Substitutions in a nanobody against an mRNA interferase

The surface covered by the binder lay on an mRNA interferase from Actinomycetota, and consisted of a loop rich in small, nonpolar residues beside strands bearing arginines. The binder was a 120-residue nanobody (VHH). All structures and binding effects described here were predicted by computation, not measured in a laboratory.

Target sequence, possibly one domain of the protein: MRRGEIWTVDLNPVRGSEADKRERPAVIVSGDGRNKASERTGRGVLTVVPLTSDVTRVLDFQVLVAATPRNGLAVDSKARAEQIRAVDVGRLGRRLGTLTPQEAAALDEALLVHLALV

Starting nanobody: QVQLVESGGALVQPGGSLRLSCAASGFTSNDALMSWYRQAPGKEREWVAAILLRSGSTSYEDSVKGRFTISRDDARNTVYLQMNSLKPEDTAVYYCARNDSYGDVLSEYWGQGTQVTVSS

Predicted complex (target, then binder):
Amino acid sequence: MRRGEIWTVDLNPVRGSEADKRERPAVIVSGDGRNKASERTGRGVLTVVPLTSDVTRVLDFQVLVAATPRNGLAVDSKARAEQIRAVDVGRLGRRLGTLTPQEAAALDEALLVHLALV
Amino acid sequence: QVQLVESGGALVQPGGSLRLSCAASGFTSNDALMSWYRQAPGKEREWVAAILLRSGSTSYEDSVKGRFTISRDDARNTVYLQMNSLKPEDTAVYYCARNDSYGDVLSEYWGQGTQVTVSS
Repeated sequence: MRRGEIWTVDLNPVRGSEADKRERPAVIVSGDGRNKASERTGRGVLTVVPLTSDVTRVLDFQVLVAATPRNGLAVDSKARAEQIRAVDVGRLGRRLGTLTPQEAAALDEALLVHLALV
Repeated sequence: QVQLVESGGALVQPGGSLRLSCAASGFTSNDALMSWYRQAPGKEREWVAAILLRSGSTSYEDSVKGRFTISRDDARNTVYLQMNSLKPEDTAVYYCARNDSYGDVLSEYWGQGTQVTVSS
């Protein structure tokens, strides 16, 4: 697990929808020291930015992530920096791929803007 | 109700060619990524190639680039892996995988695998 990787994440613990898995794509944005520790122990919290296929409008704190055969996305998506969240490592399913360097840099900027750090 | 079935695995000599097929049935959308993976004995499963069904865009693992070609036949709902200039290190069980998107929810499907053996 590394920063900038795209993983499936189970974001829906709701009892009423357990018949359908709620695995969604998300980008790991926590630091690799944290990521490595959580992966090694099978315990802990990572920080992710969810992806959504609703790309009709991409806001200044969001990043378009085009689907490619290498990044594991089936459709064009956007990273929603405003939806940054902590998840238990046990909620991560499988690795889909990795952001390009350009997308990773754009997401870094989107996070700085969203968090008022620039 | 949905199914992926691989076929075409065989024993071939080094330098030979094979064409693998992955027939898909029961799927209702082209919002999908189709991939080939392989797993040699004692090794982790590794990604080989993929195709986006909507755009036709393809990508390959570096060790197979220029030798393998992924393609599709939409009329038959089938994805192919043409493997040329085969080497002993290409020996593995080859798996077809499909990642679908319905809204933001992802589903992953796998075939049963087909054995490819490259040996003198």

Numbering runs sequentially along each chain and follows no antibody scheme. At the start, the binder's CDR1 and CDR2 loops covered the target loop from Ala67 to Val75, while CDR3 reached target Glu23 to Pro25, Thr52, Ser53 and Arg94. Every substitution was made in the binder, and each step was built on and compared with the reference, the best design up to that point.

Step 1. Leu52Lys replaced a CDR2 leucine that rested against target Ala67, Thr68, Pro69 and Ala74. With the lysine, the complex was predicted to be less stable, and the starting design remained the reference. The variant could not be placed reliably, but a charged side chain probably suited this largely nonpolar patch poorly.

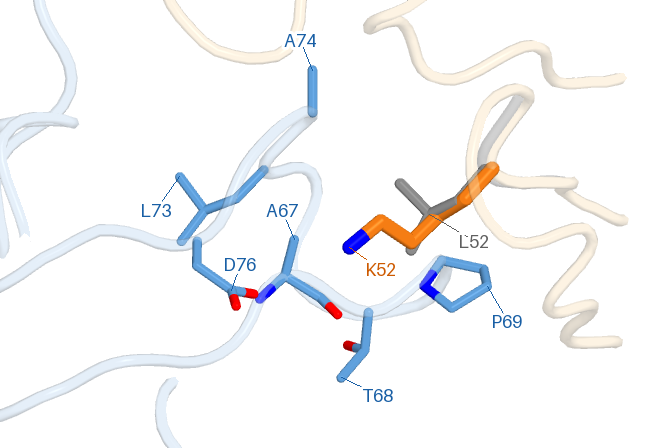
Leu52Lys laid onto the earlier design's pose, with the old side chain gray, the new one orange, and target residues, including Ala67, Pro69 and Ala74, blue. Only one of the repeated predictions is pictured each time, with dashes for its possible hydrogen bonds; the text follows the consensus of the predictions, so the two can differ.

Step 2. Asp31Asn/Leu33Phe/Ser59Glu/Glu108Asp involved all three CDRs. Asp31 had touched target Val75, Leu33 target Pro69 and Gly72, and Ser59 the same proline, while Glu108 had formed a salt bridge with target Arg94. The set appeared detrimental to predicted binding and was dropped. No dependable pose emerged, and the loss could not be assigned to any one substitution.

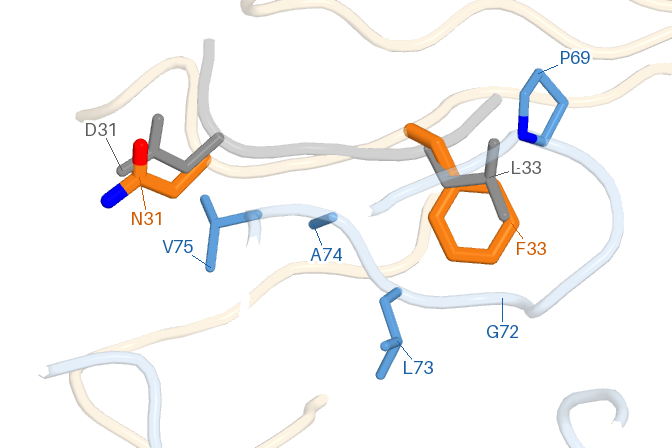
Leu33Phe and Asp31Asn beside target Pro69 and Gly72 to Val75.

Step 3. Ser57Trp/Ser59Met enlarged two CDR2 serines, both of which lay against target Pro69. Once the pair was introduced, the modelled interaction weakened, so the reference stood. The binding geometry was uncertain. Crowding around the proline was plausible, especially from tryptophan, although neither change was tested alone.

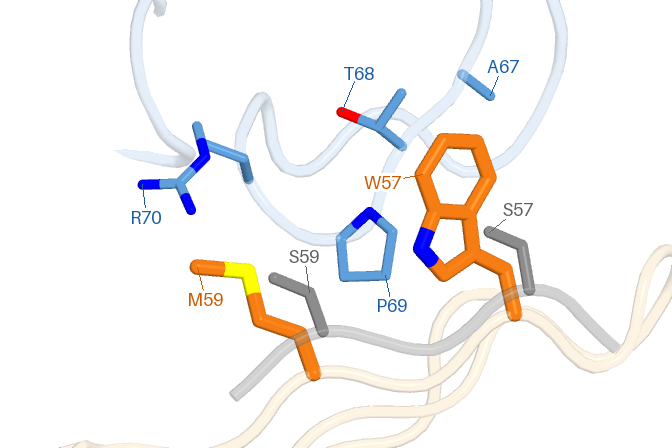
Ser59Met and Ser57Trp with target Ala67 to Arg70.

Step 4. Leu33Tyr altered only the CDR1 leucine that contacted target Pro69 and Gly72. A binder carrying this tyrosine was expected to form a less stable complex, and leucine was kept. There was no trustworthy pose to inspect. The longer, rigid, hydroxyl-bearing side chain may have fitted poorly so close to the target's backbone.

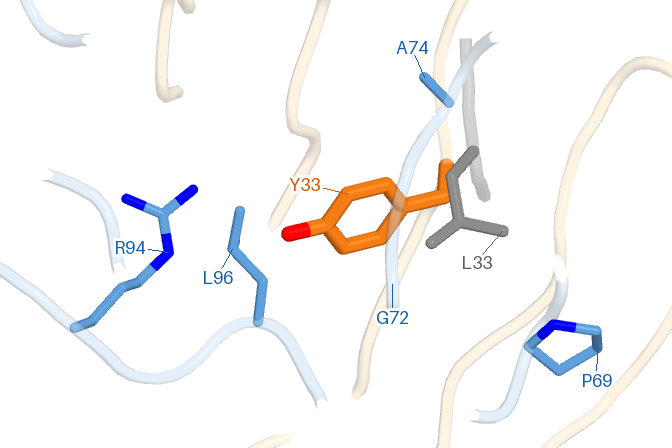
Leu33Tyr with target Pro69, Gly72, Ala74, Arg94 and Leu96.

Step 5. Ser59Leu exchanged a small polar residue on target Pro69 for a branched hydrophobic one. It appeared highly beneficial to predicted binding, and the variant became the reference. Leu59 lay against both Pro69 and Arg70 of the target. Elsewhere, binder Trp47 lost contact with Arg70, and the backbones of binder Tyr60 and Gly103 lost hydrogen bonds to target Arg70 and Ser53, respectively. Covering the proline ring and the aliphatic part of the arginine probably outweighed those losses.

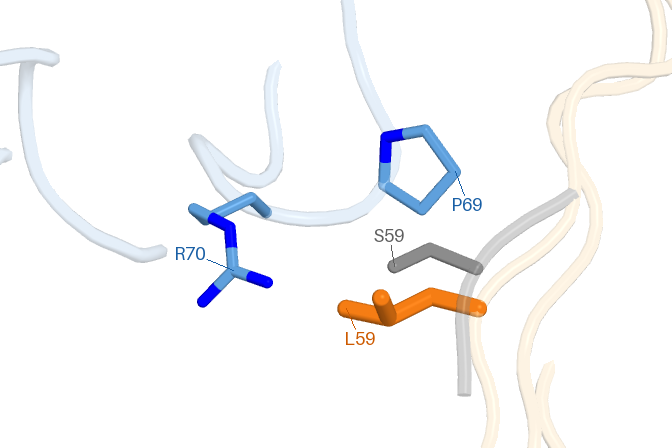
Ser59Leu next to target Pro69 and Arg70.

Step 6. Leu33Phe/Asn99Glu changed the leucine on target Pro69 and Gly72, together with a CDR3 asparagine hydrogen-bonded to target Arg94. With both in place, the computed interaction weakened greatly, and neither was retained. No reliable pose showed whether the glutamate reached the arginine. The result fitted a poor tolerance for aromatic rings at position 33, but either substitution could have been responsible.

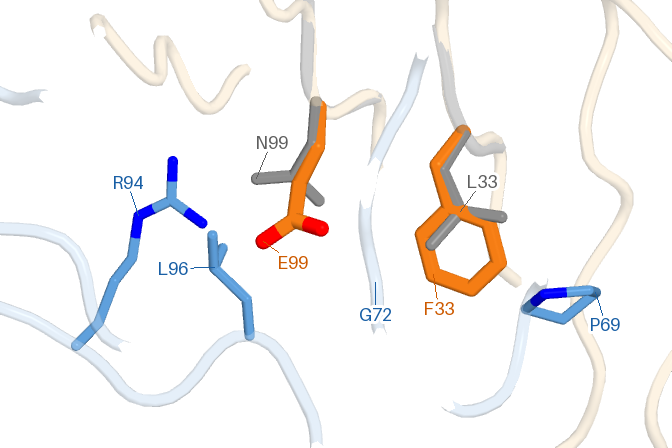
Leu33Phe/Asn99Glu laid onto the earlier design's pose, near target Pro69, Gly72, Arg94 and Leu96.

Step 7. Leu52Val shortened a side chain that, in the current reference, touched target Ala67, Pro69 and Ala74. The complex was predicted to be more stable with valine, which was carried forward alongside Leu59. Val52 contacted target Ala67, Thr68 and Pro69, while binder Ser57 came away from Pro69. A compact hydrophobic group seemed to suit this stretch of loop better than the longer leucine or charged lysine.

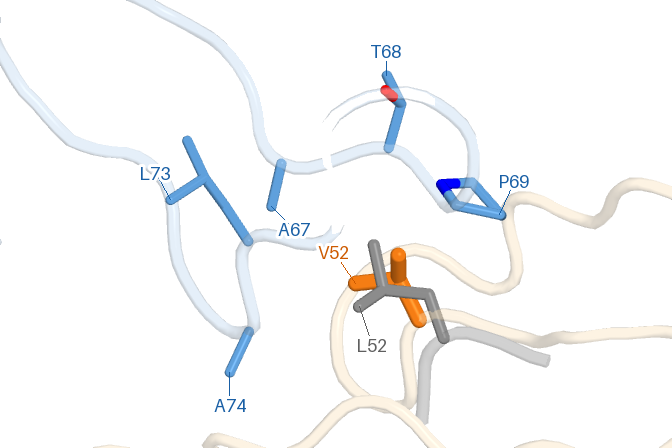
Leu52Val among target Ala67, Thr68, Pro69, Leu73 and Ala74.

Step 8. Ser55Phe put an aromatic ring on a CDR2 position that only grazed target Ala67. The substitution appeared severely detrimental to modelled binding and was discarded. The variant had no well-defined placement, and the serine's marginal contact did not explain so large an effect. The shape of CDR2 itself may have depended on a small residue here.

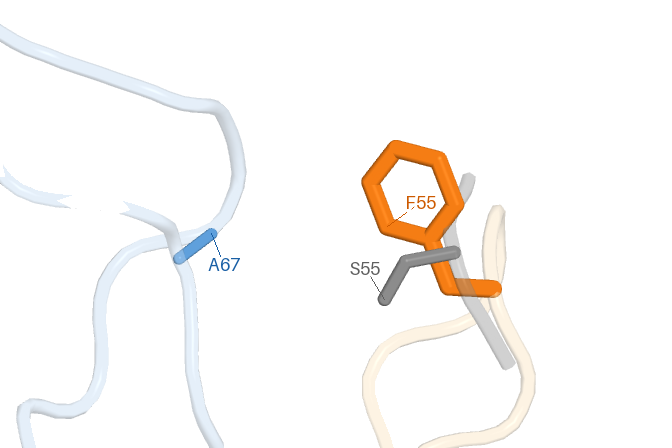
Ser55Phe near target Ala67.

Step 9. Asn99Val removed the amide that hydrogen-bonded to target Arg94. Once valine was introduced, the predicted interaction weakened, and the reference kept its asparagine. Val99 only brushed target Ala74 and Arg94. The likely cost was a polar contact given up with little packing in return.

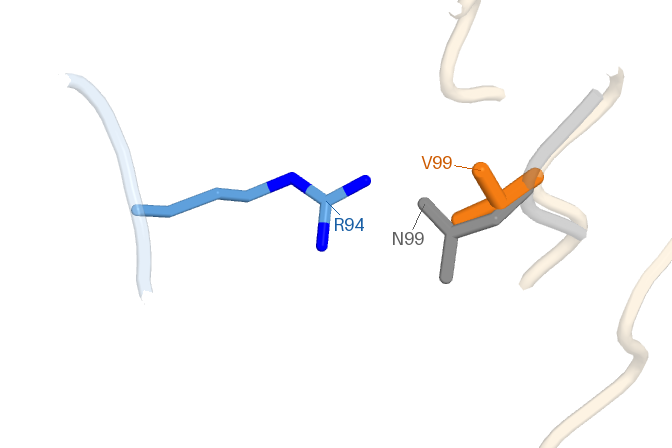
Asn99Val beside target Arg94.

Step 10. Leu59Trp enlarged the residue covering target Pro69 and Arg70. With tryptophan in the binder, the complex was computed to be far less stable, so Leu59 stayed. New contacts could not be assigned with confidence. Set against serine and leucine, the result suggested that the site rewarded a medium-sized hydrophobic side chain but could not accommodate a broad indole ring.

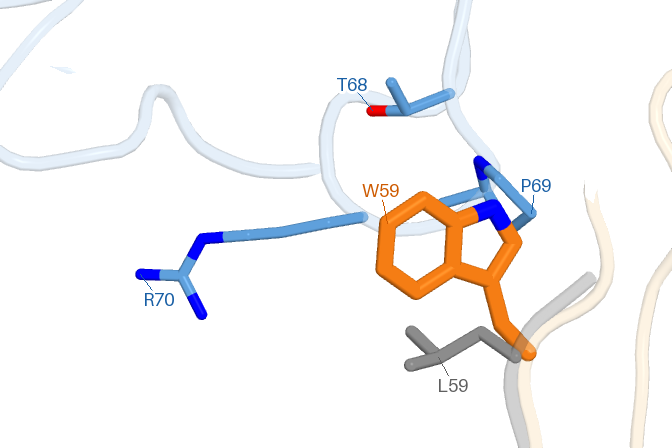
Leu59Trp laid onto the earlier design's pose, with target Thr68, Pro69 and Arg70.

Step 11. Leu33His/Ser107Leu replaced the leucine on target Pro69 and Gly72 and a CDR3 serine that scarcely reached target Arg94. The pair appeared unfavorable for predicted binding and was not kept. His33 hydrogen-bonded to the backbone of target Pro69 and lay against that residue, Gly72, Leu73 and Ala74, whereas Leu107 found no consistent partner. Binder Ser57 and Gly103 regained their contacts with target Pro69 and Ser53. These added contacts did not account for the decline, which may have reflected burial of a polar ring or exposure of the new leucine.

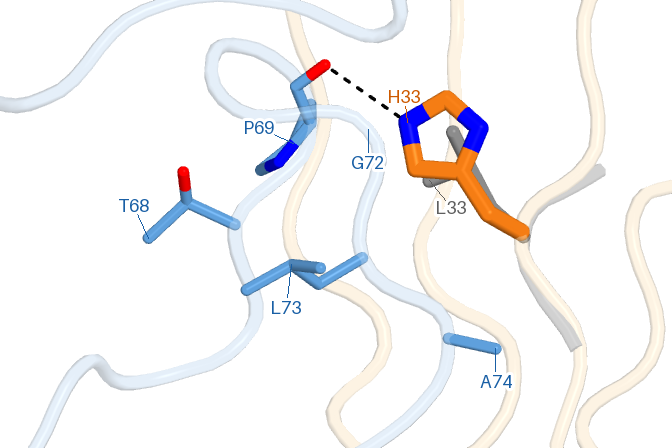
Leu33His with target Thr68, Pro69 and Gly72 to Ala74.

Step 12. Ala32Phe/Ser55Trp placed large aromatics at two positions that had only faint contact with target Ala74 and Ala67, respectively. After this change the modelled interaction weakened sharply, and the reference was unchanged. No credible pose was obtained. The outcome echoed Ser55Phe, although a contribution from Phe32 could not be excluded.

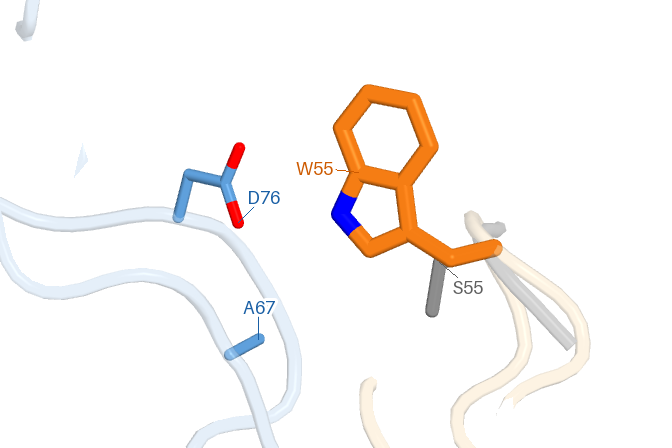
Ser55Trp laid onto the earlier design's pose, near target Ala67 and Asp76.

Step 13. Val105Asp/Glu108Tyr changed a CDR3 valine resting on target Arg22 and the glutamate paired with target Arg94. The resulting complex was predicted to be less stable, and both substitutions were dropped. Asp105 still touched Arg22 and formed a salt bridge with target Arg24, while Tyr108 lay on Arg94 without a charge pair. Binder Ser57 and Gly103 recovered their contacts with target Pro69 and Ser53, but binder Leu33 left Pro69 and Asn99 lost its hydrogen bond to Arg94. The losses around Arg94 may have outweighed the new salt bridge.

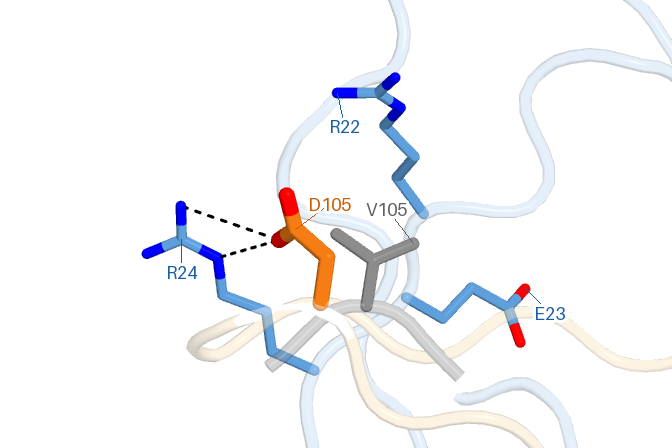
Val105Asp alongside target Arg22, Glu23 and Arg24.

Step 14. Gly103Ser/Leu106Ile altered a glycine that skimmed target Arg24 and a leucine that covered target Pro25 and Leu96 while bonding backbone to backbone with target Glu23. The pair appeared beneficial to computed binding and entered the reference. The Ser103 backbone hydrogen-bonded to Arg24, and Ile106 kept the leucine's contacts while also reaching target Thr8. A less flexible CDR3 or broader packing could have helped, but the two effects were not separated.

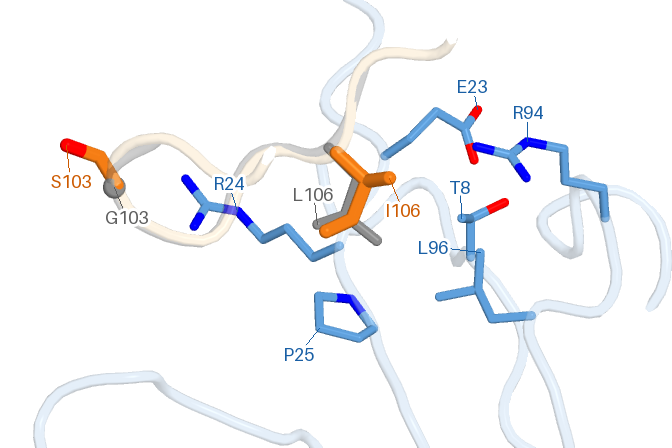
Leu106Ile and Gly103Ser with target Thr8, Glu23 to Pro25, Arg94 and Leu96.

Step 15. Asn99Val/Ser103Asp/Ile106Leu/Glu108Phe reworked CDR3. Asn99 and Glu108 had been polar partners of target Arg94, Ser103 had bonded to target Arg24, and Ile106 had contacted target Thr8, Glu23, Pro25 and Leu96. Once all four were introduced, the predicted interaction strengthened, and this variant became the reference. Phe108 spread across target Thr8, Arg94 and Leu96. Asp103 and Leu106 preserved the backbone hydrogen bonds, although Leu106 no longer reached Thr8, and Val99 only grazed target Ala74. Aromatic packing may have replaced the polar hold on Arg94, making valine more acceptable than in step 9, but no substitution could be credited individually.

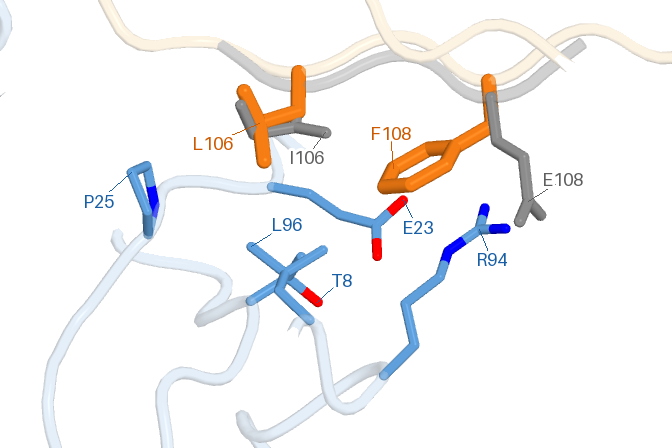
Ile106Leu and Glu108Phe with target Thr8, Glu23, Pro25, Arg94 and Leu96.

Step 16. Ser101Thr/Leu106Phe enlarged the serine touching target Val75 and the leucine on target Pro25 and Leu96. A binder with both changes was expected to give a less stable complex, and the reference was retained. Thr101 added contact with target Ala74, and Phe106 added target Leu73 while keeping the backbone bond to target Glu23. The contacts alone did not explain the loss, though the extra bulk may have strained the fit.

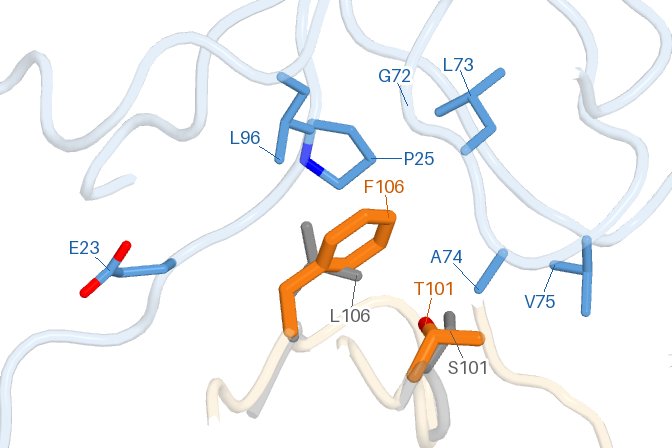
Leu106Phe and Ser101Thr with target Glu23, Pro25, Gly72 to Val75 and Leu96.

The best design overall came from step 15 and was predicted to bind far better than the start, from which it differed by Leu52Val/Ser59Leu/Asn99Val/Gly103Asp/Glu108Phe. Its interface was modelled with confidence.

Final nanobody: QVQLVESGGALVQPGGSLRLSCAASGFTSNDALMSWYRQAPGKEREWVAAIVLRSGSTLYEDSVKGRFTISRDDARNTVYLQMNSLKPEDTAVYYCARVDSYDDVLSFYWGQGTQVTVSS

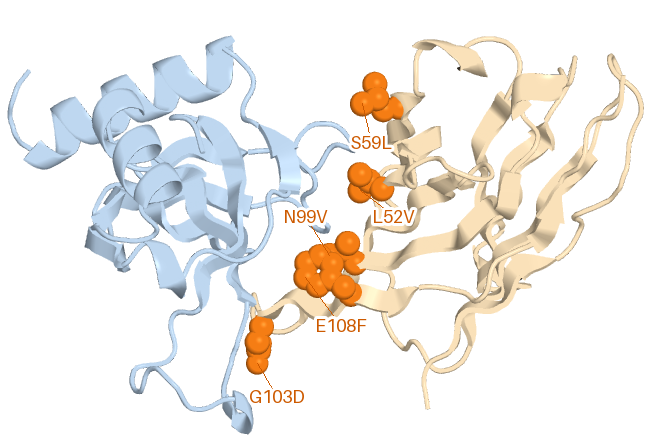
The whole final complex, with the target pale blue, the binder pale orange and the side chains that differ from the start as orange spheres.

On the target loop around Pro69, the predictions favored small to medium aliphatic side chains: binder Leu33, Ala50, Val52 and Leu59, with Asp31 and Ser101 resting on target Val75. Leucine at 59 and valine at 52 had the clearest support, since each improved predicted binding alone.

In CDR3, the favored arrangement combined hydrogen bonds with nonpolar cover. The backbones of binder positions 103 and 106 bonded to target Arg24 and Glu23, and binder Asp104, which was never varied, bonded to target Thr52 and Ser53. Binder Val105 lay on target Arg22 and Arg24. Leucine or isoleucine at 106 and phenylalanine at 108 covered the target patch of Thr8, Pro25, Arg94 and Leu96, although the evidence for them came from combined substitutions.

The predictions argued against lysine at binder position 52, aromatic rings at 33 and 55, tryptophan at 59, and valine at 99 without the accompanying CDR3 changes. Larger side chains and additional contacts often accompanied weaker predicted binding, so the preference was for side chains sized to fit each patch.